The starting design is a nanobody modelled against a bacterial nitroreductase, which it meets with all three CDR loops and part of its framework. Its contacts, and the effect of every edit on binding, come from computation and have not been measured. Residues are numbered sequentially along each chain, without an antibody numbering scheme.

Target sequence: MTAIGWNQKTIEEFHAKQGRGVGPWRDNLLLLTAKGVKSGDEITTPLVFRKDGDHYVVVASKGGAPHHPQWLHNLEANPIVEIELAKDGGTETFKAKAKPIMSGPERDRLYEHLSEVWPGFRDYQQRTERTIPVVVLERVPG

Starting nanobody: QVQLQESGGGLVQAGGSLRLSCAASGNTRALDNPGWYRQAPGKEREFVAAILRSGTTYYADSVKGRFTISRDNAKNTVYLQMNSLKPEDTAVYYCASFAEEYWGQGTQVTVSS

Backbone model:
């Protein structure tokens, strides 16, 4: 199976369960949709998240691969993304401004914050030389 | 290329046990955070179990207490011990990698009443 096929199955499970009890991530999964920088097509990626204050936080881990995931690169061209997550018995979809934090104490704090939800992130960081970025998602009107 | 190969499926009476194996070839990161999914006829694929490199385990509620996931890092293999099997456990079981987004071809488990 390809990586695209795996994500598609996770997205289908997310919708069938309205964002709850999905895989080992349970209720800590959101769907991020960003416009592809090369194709212009919208690409949806299921990501582990945690709320931090009024914002949502995800990581660009790609399982500890040596290069950043494509969705992170797509944010450089268009930092406004669409987020879907569980709310009130269904899901909520909204636009958010994505703000990557590439390094430093705030990145480190947030990365550890997410690792409390999915400890696999600690393994991912240990297996790569790149500093895995954290992405802060701030809800925008409309 | 990474390949995940499931084995150990078969036909078993209700109340019986089976042990599934998943061996990875190629990139060892495929088994950093491996797990199992299953798909019964006419149903959506569902999560069964996962085990992190740290040894932390996760289980679907429907199998908790009956199934045990484990790993042998020296053999690059993950196992699913399935006890107290029920007809509703009948499915194709897929080994998956949550780190590399790979999954195998599946192994059939059939539990007769």
């Amino acid at each position: 199976m390809t990586a695209i096929g795996w994500n598609q199955k996770t997205i289908e499970e997310f919708h069938a369960k309205q964002g709850r009890g999905v895989g080992p991530w349970r209720d800590n999964l959101l769907l991020l949709t960003a416009k592809g920088v090369k194709s212009g097509d919208e690409i949806t990626t299921p990501l582990v998240f945690r709320k931090d204050g009024d914002h949502y936080v995800v990581v660009a881990s790609k399982g500890g691969a040596p290069h950043h995931p494509q969705w992170l690169h797509n944010l450089e061209a268009n930092p406004i993304v669409e987020i879907e997550l569980a709310k009130d018995g269904g899901t909520e979809t909204f636009k958010a401004k994505a703000k990557p934090i590439m390094s430093g104490p705030e990145r480190d704090r947030l990365y550890e914050h997410l690792s409390e939800v999915w400890p696999g992130f600690r393994d991912y960081q240990q297996r790569t030389e790149r500093t895995i970025p954290v992405v802060v998602l701030e809800r925008v009107p409309g | 290329q990474v390949q995940l190969q499931e084995s150990g499926g078969g036909l078993v009476q209700a109340g019986g046990s089976l042990r599934l194996s998943c061996a990875a070839s190629g990139n060892t990161r495929a088994l950093d955070n491996p797990g199992w999914y299953r798909q019964a006829p006419g149903k959506e694929r569902e999560f069964v179990a996962a085990i992190l490199r740290s040894g932390t385990t996760y289980y679907a509620d429907s199998v908790k207490g009956r199934f045990t996931i484990s790993r042998d890092n020296a053999k690059n293999t993950v196992y699913l011990q399935m006890n107290s099997l029920k007809p509703e456990d009948t499915a194709v079981y897929y080994c998956a990698s949550f780190a590399e987004e790979y999954w195998g071809q599946g192994t059939q488990v059939t539990v007769s009443s």

The target's helical Trp6 is surrounded by the binder's Tyr37, Ala96, Phe98, Glu101 and Trp103. The binder's Phe47, Leu52, Tyr58 and Phe98 cover a neighboring surface that includes target Pro24, Trp25, Trp118 and Pro119. Binder Asp61 forms a salt bridge with target Arg26, and binder Asp32 forms one with target Arg127, which also lies near the binder's Arg29 and Arg53.

The first variant, p.Phe98Trp, enlarges a CDR3 ring that rests against target Trp6, Pro24 and Trp25. The result is a large predicted loss. No reliable binding pose emerges, which suggests that the space among these target rings suits a phenyl group but cannot take the larger indole.

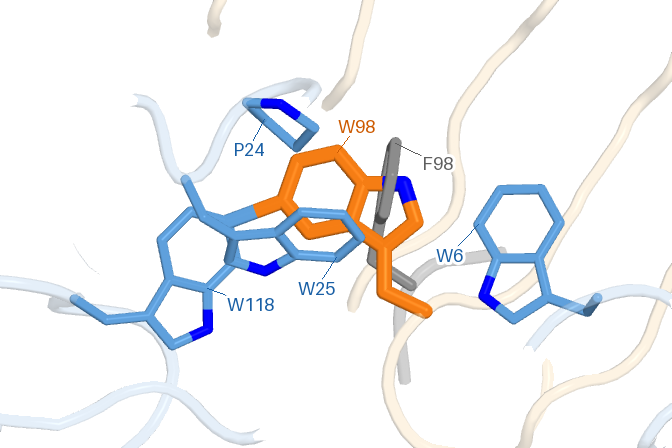
Close-up of p.Phe98Trp with target Trp6, Pro24, Trp25 and Trp118, showing the old side chain in gray, the new one in orange and the target's residues in blue. The close-ups each come from a single predicted structure, whose polar contacts are dashed; only those that persist from model to model count as bonds in the text.

Nearby in CDR3, p.Ala96Phe replaces a methyl group that lies against target Trp6. The prediction is essentially unchanged, and the edit is not kept. Phe96 also contacts that tryptophan, but binder Phe98 ceases to, so the new ring may simply trade one contact for another.

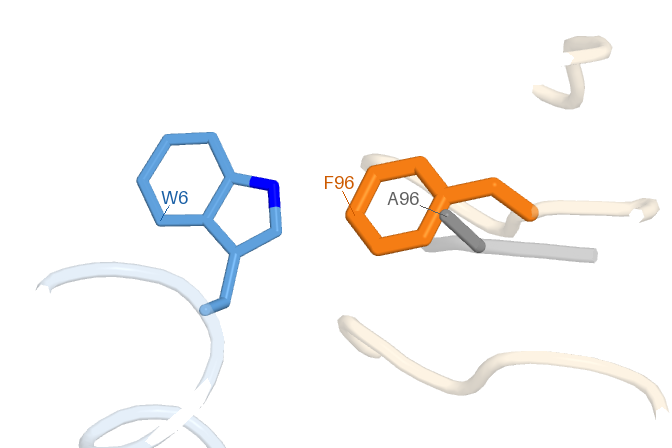
Close-up of p.Ala96Phe with target Trp6.

In CDR2, p.Ala50Tyr puts a large aromatic group where alanine only grazes target Pro24. This is computed to be strongly unfavorable. The variant cannot be placed with confidence; a plausible reason is that the small alanine leaves room for the surrounding rings to meet, whereas tyrosine crowds them.

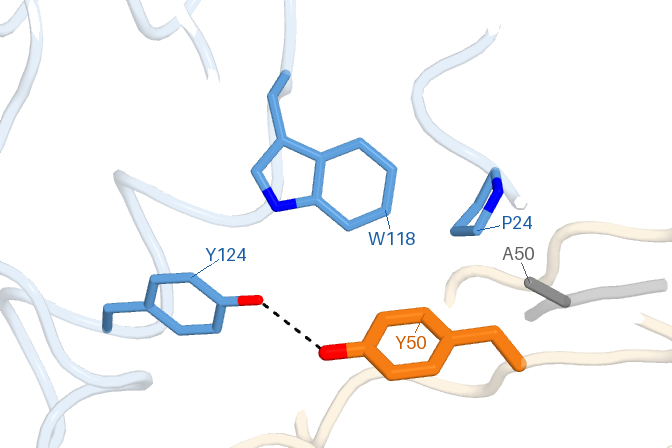
Close-up of p.Ala50Tyr with target Pro24, Trp118 and Tyr124.

The edit p.Ser97Arg introduces a long, positive side chain at a CDR3 position that has only slight contact with target Trp6. A predicted loss follows, and the pose becomes uncertain. Added bulk or repulsion from target Arg127 could contribute, though neither can be confirmed.

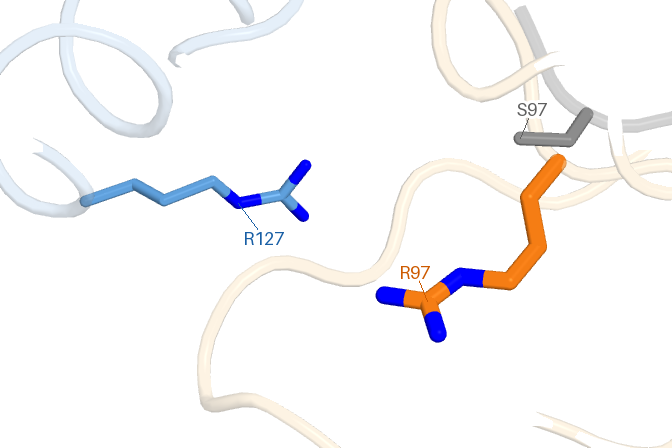
Close-up of p.Ser97Arg with target Arg127.

At the same position, p.Ser97Gly removes the side chain that brushes target Trp6. This too is computed to be unfavorable, again without a dependable pose. Since both a larger and a smaller residue fare worse, serine may help hold the shape of CDR3, a role its target contacts would not reveal.

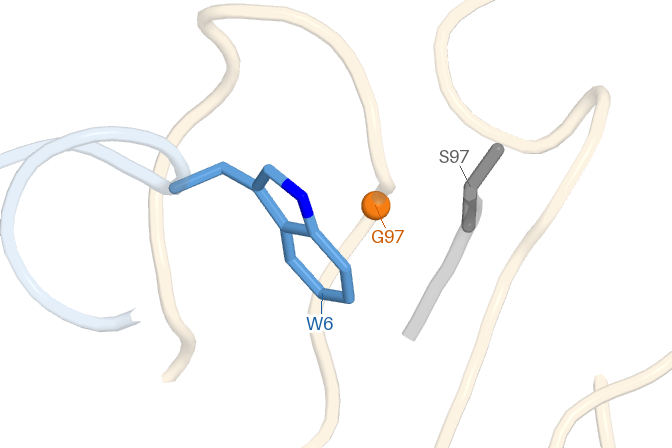
Close-up of p.Ser97Gly with target Trp6.

The next variant combines p.Arg29Glu in CDR1 with p.Ala99Asp in CDR3. Binder Arg29 lies against the similarly charged target Arg127, while binder Ala99 lightly touches target Lys62, Gly63 and Tyr124. Together the edits produce a large predicted loss. Acidic groups might seem suited to this basic neighborhood, but no trustworthy pose results, and this variant alone cannot show which edit is responsible.

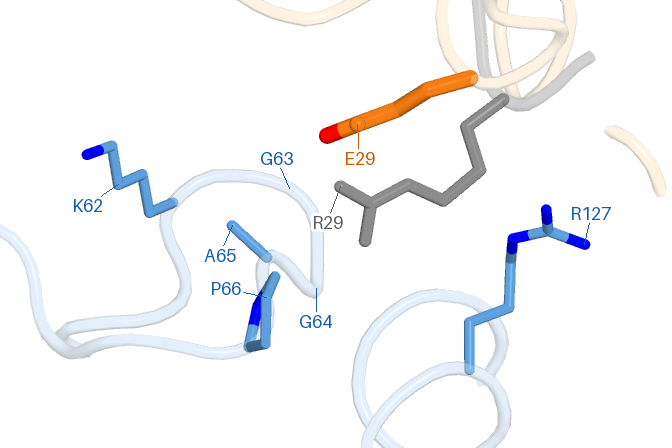
Close-up of p.Arg29Glu, with the variant overlaid on the earlier design's pose, near target Lys62, Gly63 and Arg127.

With p.Leu52Lys, a charge replaces the CDR2 leucine that sits against target Trp118 and Pro119. The edit is computed to be very unfavorable, leaving the binding mode unresolved. Lysine probably loses the leucine's branched hydrophobic fit and brings an amino group to a largely nonpolar surface.

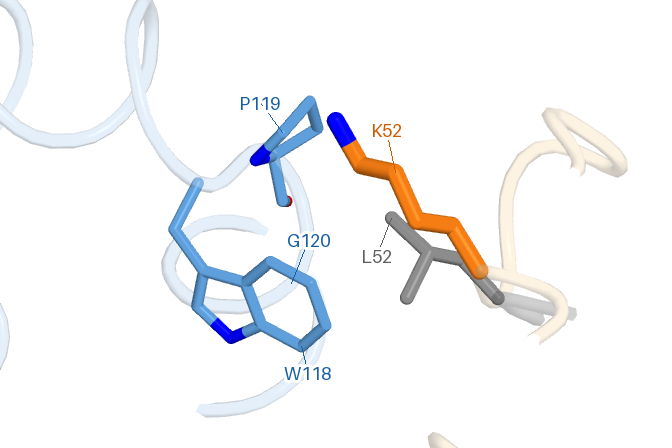
Close-up of p.Leu52Lys, with the variant overlaid on the earlier design's pose, near target Trp118, Pro119 and Gly120.

The single edit p.Arg29Asp reverses the charge of the binder residue lying against target Arg127. It brings a predicted loss, even though Asp29 stays in contact with that arginine and forms a salt bridge to it. The contacts do not explain the result, and an added ion pair evidently need not improve a design.

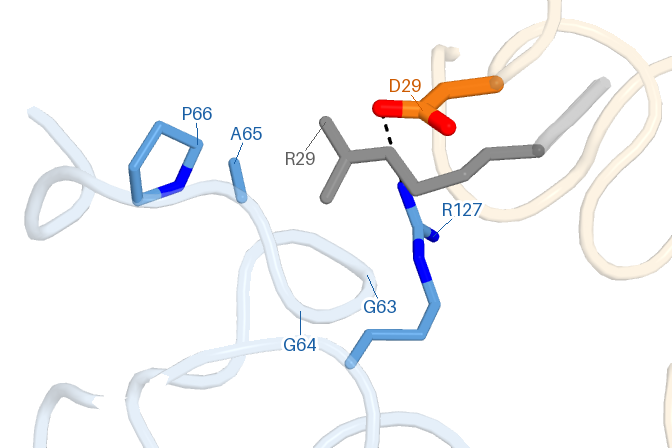
Close-up of p.Arg29Asp with target Gly63, Gly64, Ala65, Pro66 and Arg127.

Another variant pairs p.Arg29Tyr with p.Arg53Phe, exchanging the CDR1 and CDR2 arginines near target Arg127 for aromatic residues. The predicted loss is large, and no convincing pose remains. Any relief of charge repulsion is apparently outweighed, perhaps by poorly fitting rings, but the effects of the two edits cannot be separated. The starting design is still the best design so far.

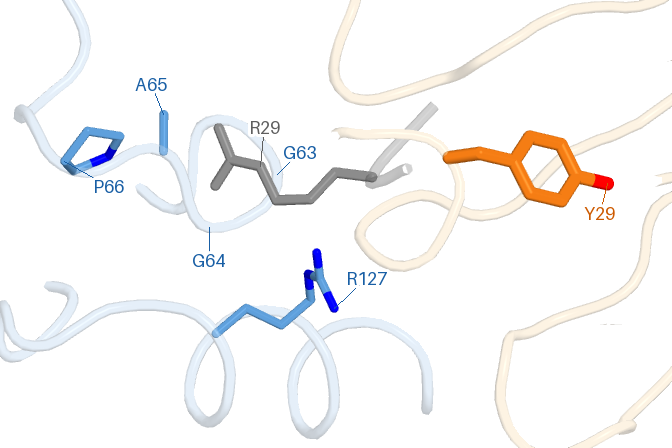
Close-up of p.Arg29Tyr, with the variant overlaid on the earlier design's pose, near target Gly63, Pro66 and Arg127.

Back in CDR3, p.Glu101Tyr replaces an acidic side chain that leans on target Trp6. This is computed to be favorable, and the variant becomes the best design so far. Tyr101 retains the Trp6 contact, reaches target Lys62 and Gly63, and hydrogen-bonds to the Gly63 backbone, as binder Arg29 now does too. Tyrosine probably suits this spot because it offers a ring to the tryptophan and a polar group to the adjacent target loop.

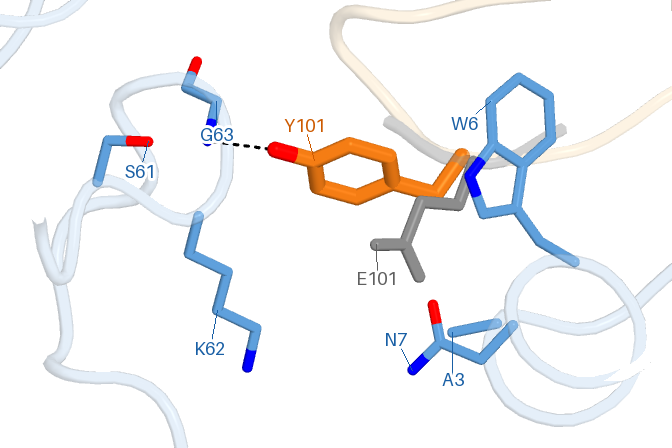
Close-up of p.Glu101Tyr with target Ala3, Trp6, Lys62 and Gly63.

On this background, p.Arg29Glu is tested alone, replacing an arginine that bonds to the target's Gly63 backbone and lies against its Arg127. The outcome is a large predicted loss, with no reliable pose. Glutamate cannot donate that hydrogen bond, which may matter, although aspartate fared poorly even before the bond appeared. Neither acid suits this position in the predictions.

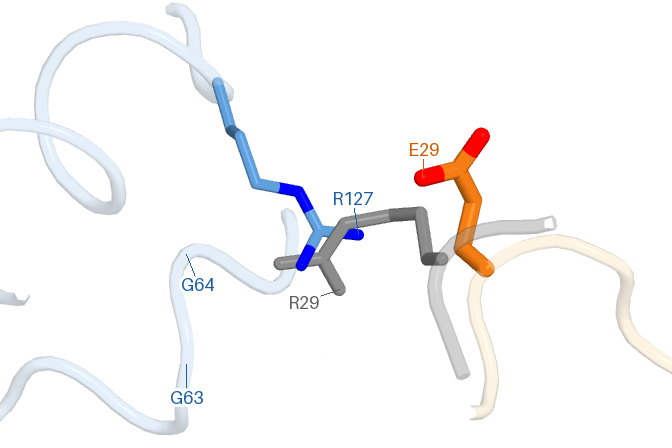
Close-up of p.Arg29Glu with target Gly63, Gly64 and Arg127.

The edits p.Phe98Val and p.Tyr101Ile then substitute branched aliphatic residues for two CDR3 rings. Both rings contact target Trp6, with Phe98 also meeting target Pro24 and Trp25, and Tyr101 meeting target Lys62 and Gly63. The pair is computed to be highly unfavorable and cannot be positioned confidently. Lost aromatic surface and the missing tyrosine hydroxyl are plausible causes, though each edit's share is unknown.

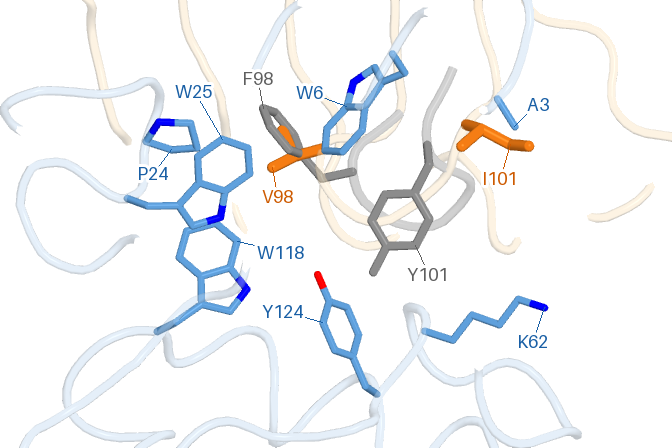
Close-up of p.Phe98Val and p.Tyr101Ile with target Trp6, Pro24, Trp25 and Lys62.

In p.Arg29His, a compact imidazole replaces the CDR1 arginine between target Gly63 and Arg127. The edit yields a predicted gain and is carried forward. His29 rests against target Arg127 and hydrogen-bonds to it, giving up the bond to Gly63. Binder Glu100 gains a salt bridge to Arg127, while binder Tyr101 packs less closely on Gly63. A mostly neutral histidine may ease repulsion without adding the negative charge of the acids or the bulk of tyrosine.

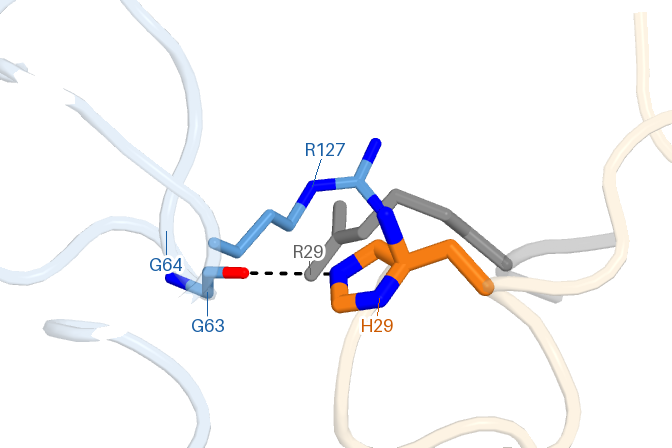
Close-up of p.Arg29His with target Gly63, Gly64 and Arg127.

Next, p.Ala99Asp is made by itself, at a CDR3 position that now skims target Gly63 and Tyr124. It is computed to be favorable and joins the best design so far. Asp99 contacts target Tyr124 and Arg127, hydrogen-bonding to the former and forming a salt bridge with the latter, while binder Glu100 loses its own bridge. The short carboxylate appears well placed to serve both partners. The earlier loss alongside p.Arg29Glu may therefore reflect the glutamate, although the backgrounds differ.

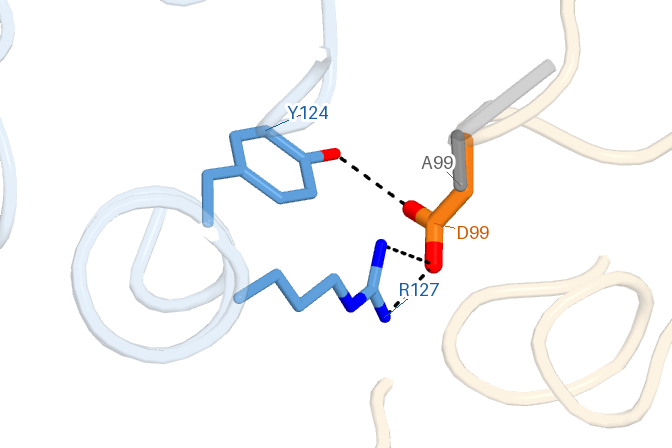
Close-up of p.Ala99Asp with target Tyr124 and Arg127.

Two peripheral edits follow together: p.Ser54Asp in CDR2, where serine grazes target Pro119, and p.Tyr102Thr in CDR3, where tyrosine lightly touches target Met1 and Trp6. The pair gives a predicted gain, and both are kept. The new residues make the same marginal contacts. Elsewhere, framework Glu44 meets target Ala16, and framework Arg45 approaches the similarly charged target Lys9. These shifts do not clearly explain the gain, and neither edit can be credited individually.

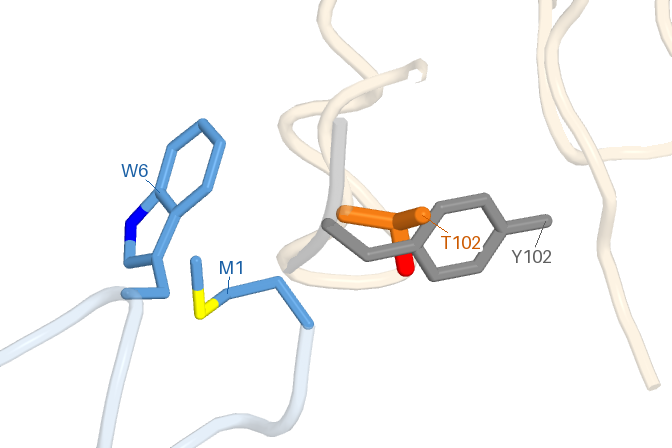
Close-up of p.Tyr102Thr with target Met1 and Trp6.

The edit p.Thr102Ser removes a methyl group from the binder residue at the margin of target Met1 and Trp6. It is computed to be neutral, so threonine stays. Ser102 retains only a faint contact with Trp6, suggesting that the methyl contributes little.

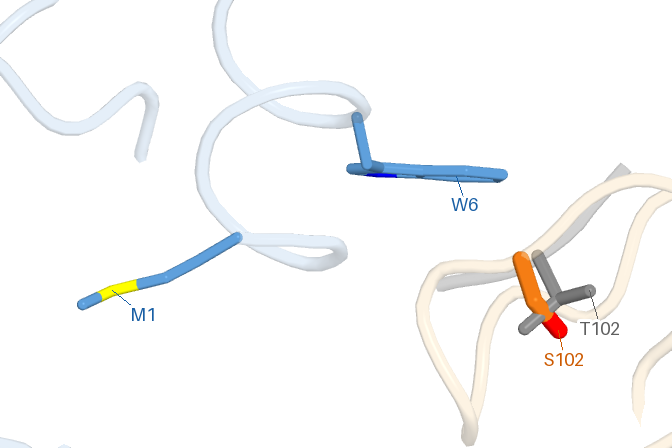
Close-up of p.Thr102Ser with target Met1 and Trp6.

The best design overall carries p.Arg29His, p.Ser54Asp, p.Ala99Asp, p.Glu101Tyr and p.Tyr102Thr. It shows a large predicted gain over the start, and its interface is modelled with confidence.

Final nanobody: QVQLQESGGGLVQAGGSLRLSCAASGNTHALDNPGWYRQAPGKEREFVAAILRDGTTYYADSVKGRFTISRDNAKNTVYLQMNSLKPEDTAVYYCASFDEYTWGQGTQVTVSS

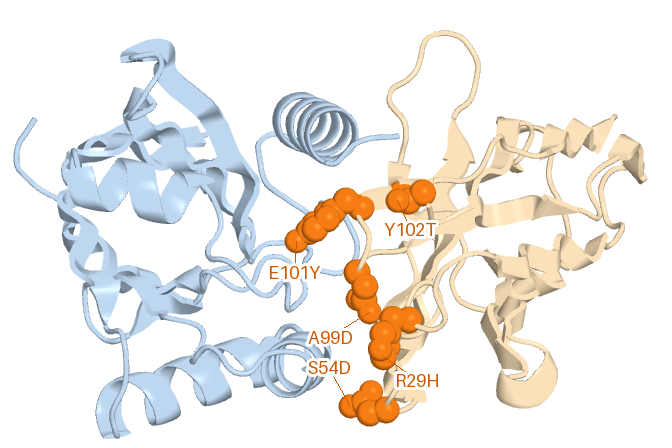
The whole final complex, with the target in pale blue, the binder in pale orange and the side chains that differ from the start as orange spheres.

For this target, the predictions favor a closely fitted hydrophobic center. Binder Phe98 sits among target Trp6, Pro24, Trp25 and Trp118, while binder Ala96 and Trp103 also enclose Trp6. Binder Phe47, Leu52 and Tyr58 extend the nonpolar contact across target Pro24, Trp118 and Pro119. At binder position 101, the favored residue is a tyrosine that can both lie against target Trp6 and bond to the target's Gly63 backbone.

Around this center, the predictions favor precisely placed polar groups. Target Arg127 is met by the binder's Asp32, Asp99 and His29, the last retaining its packing contact but not its hydrogen bond in the final model. Binder Asp99 also bonds to target Tyr124, binder Asn33 and Arg53 engage target Asp123, and binder Asp61 pairs with target Arg26. Binder position 102 accepts either threonine or serine.

The predictions argue against extra bulk at binder positions 50 and 98, lysine at 52, arginine or glycine at 97, and acids at 29. They also disfavor making 29 and 53 aromatic together, or shrinking 98 and 101 to aliphatic residues together. Negative charge near target Arg127 is favored only in the right place: aspartate forms a salt bridge from either binder position 29 or 99, but gives a predicted gain only at 99.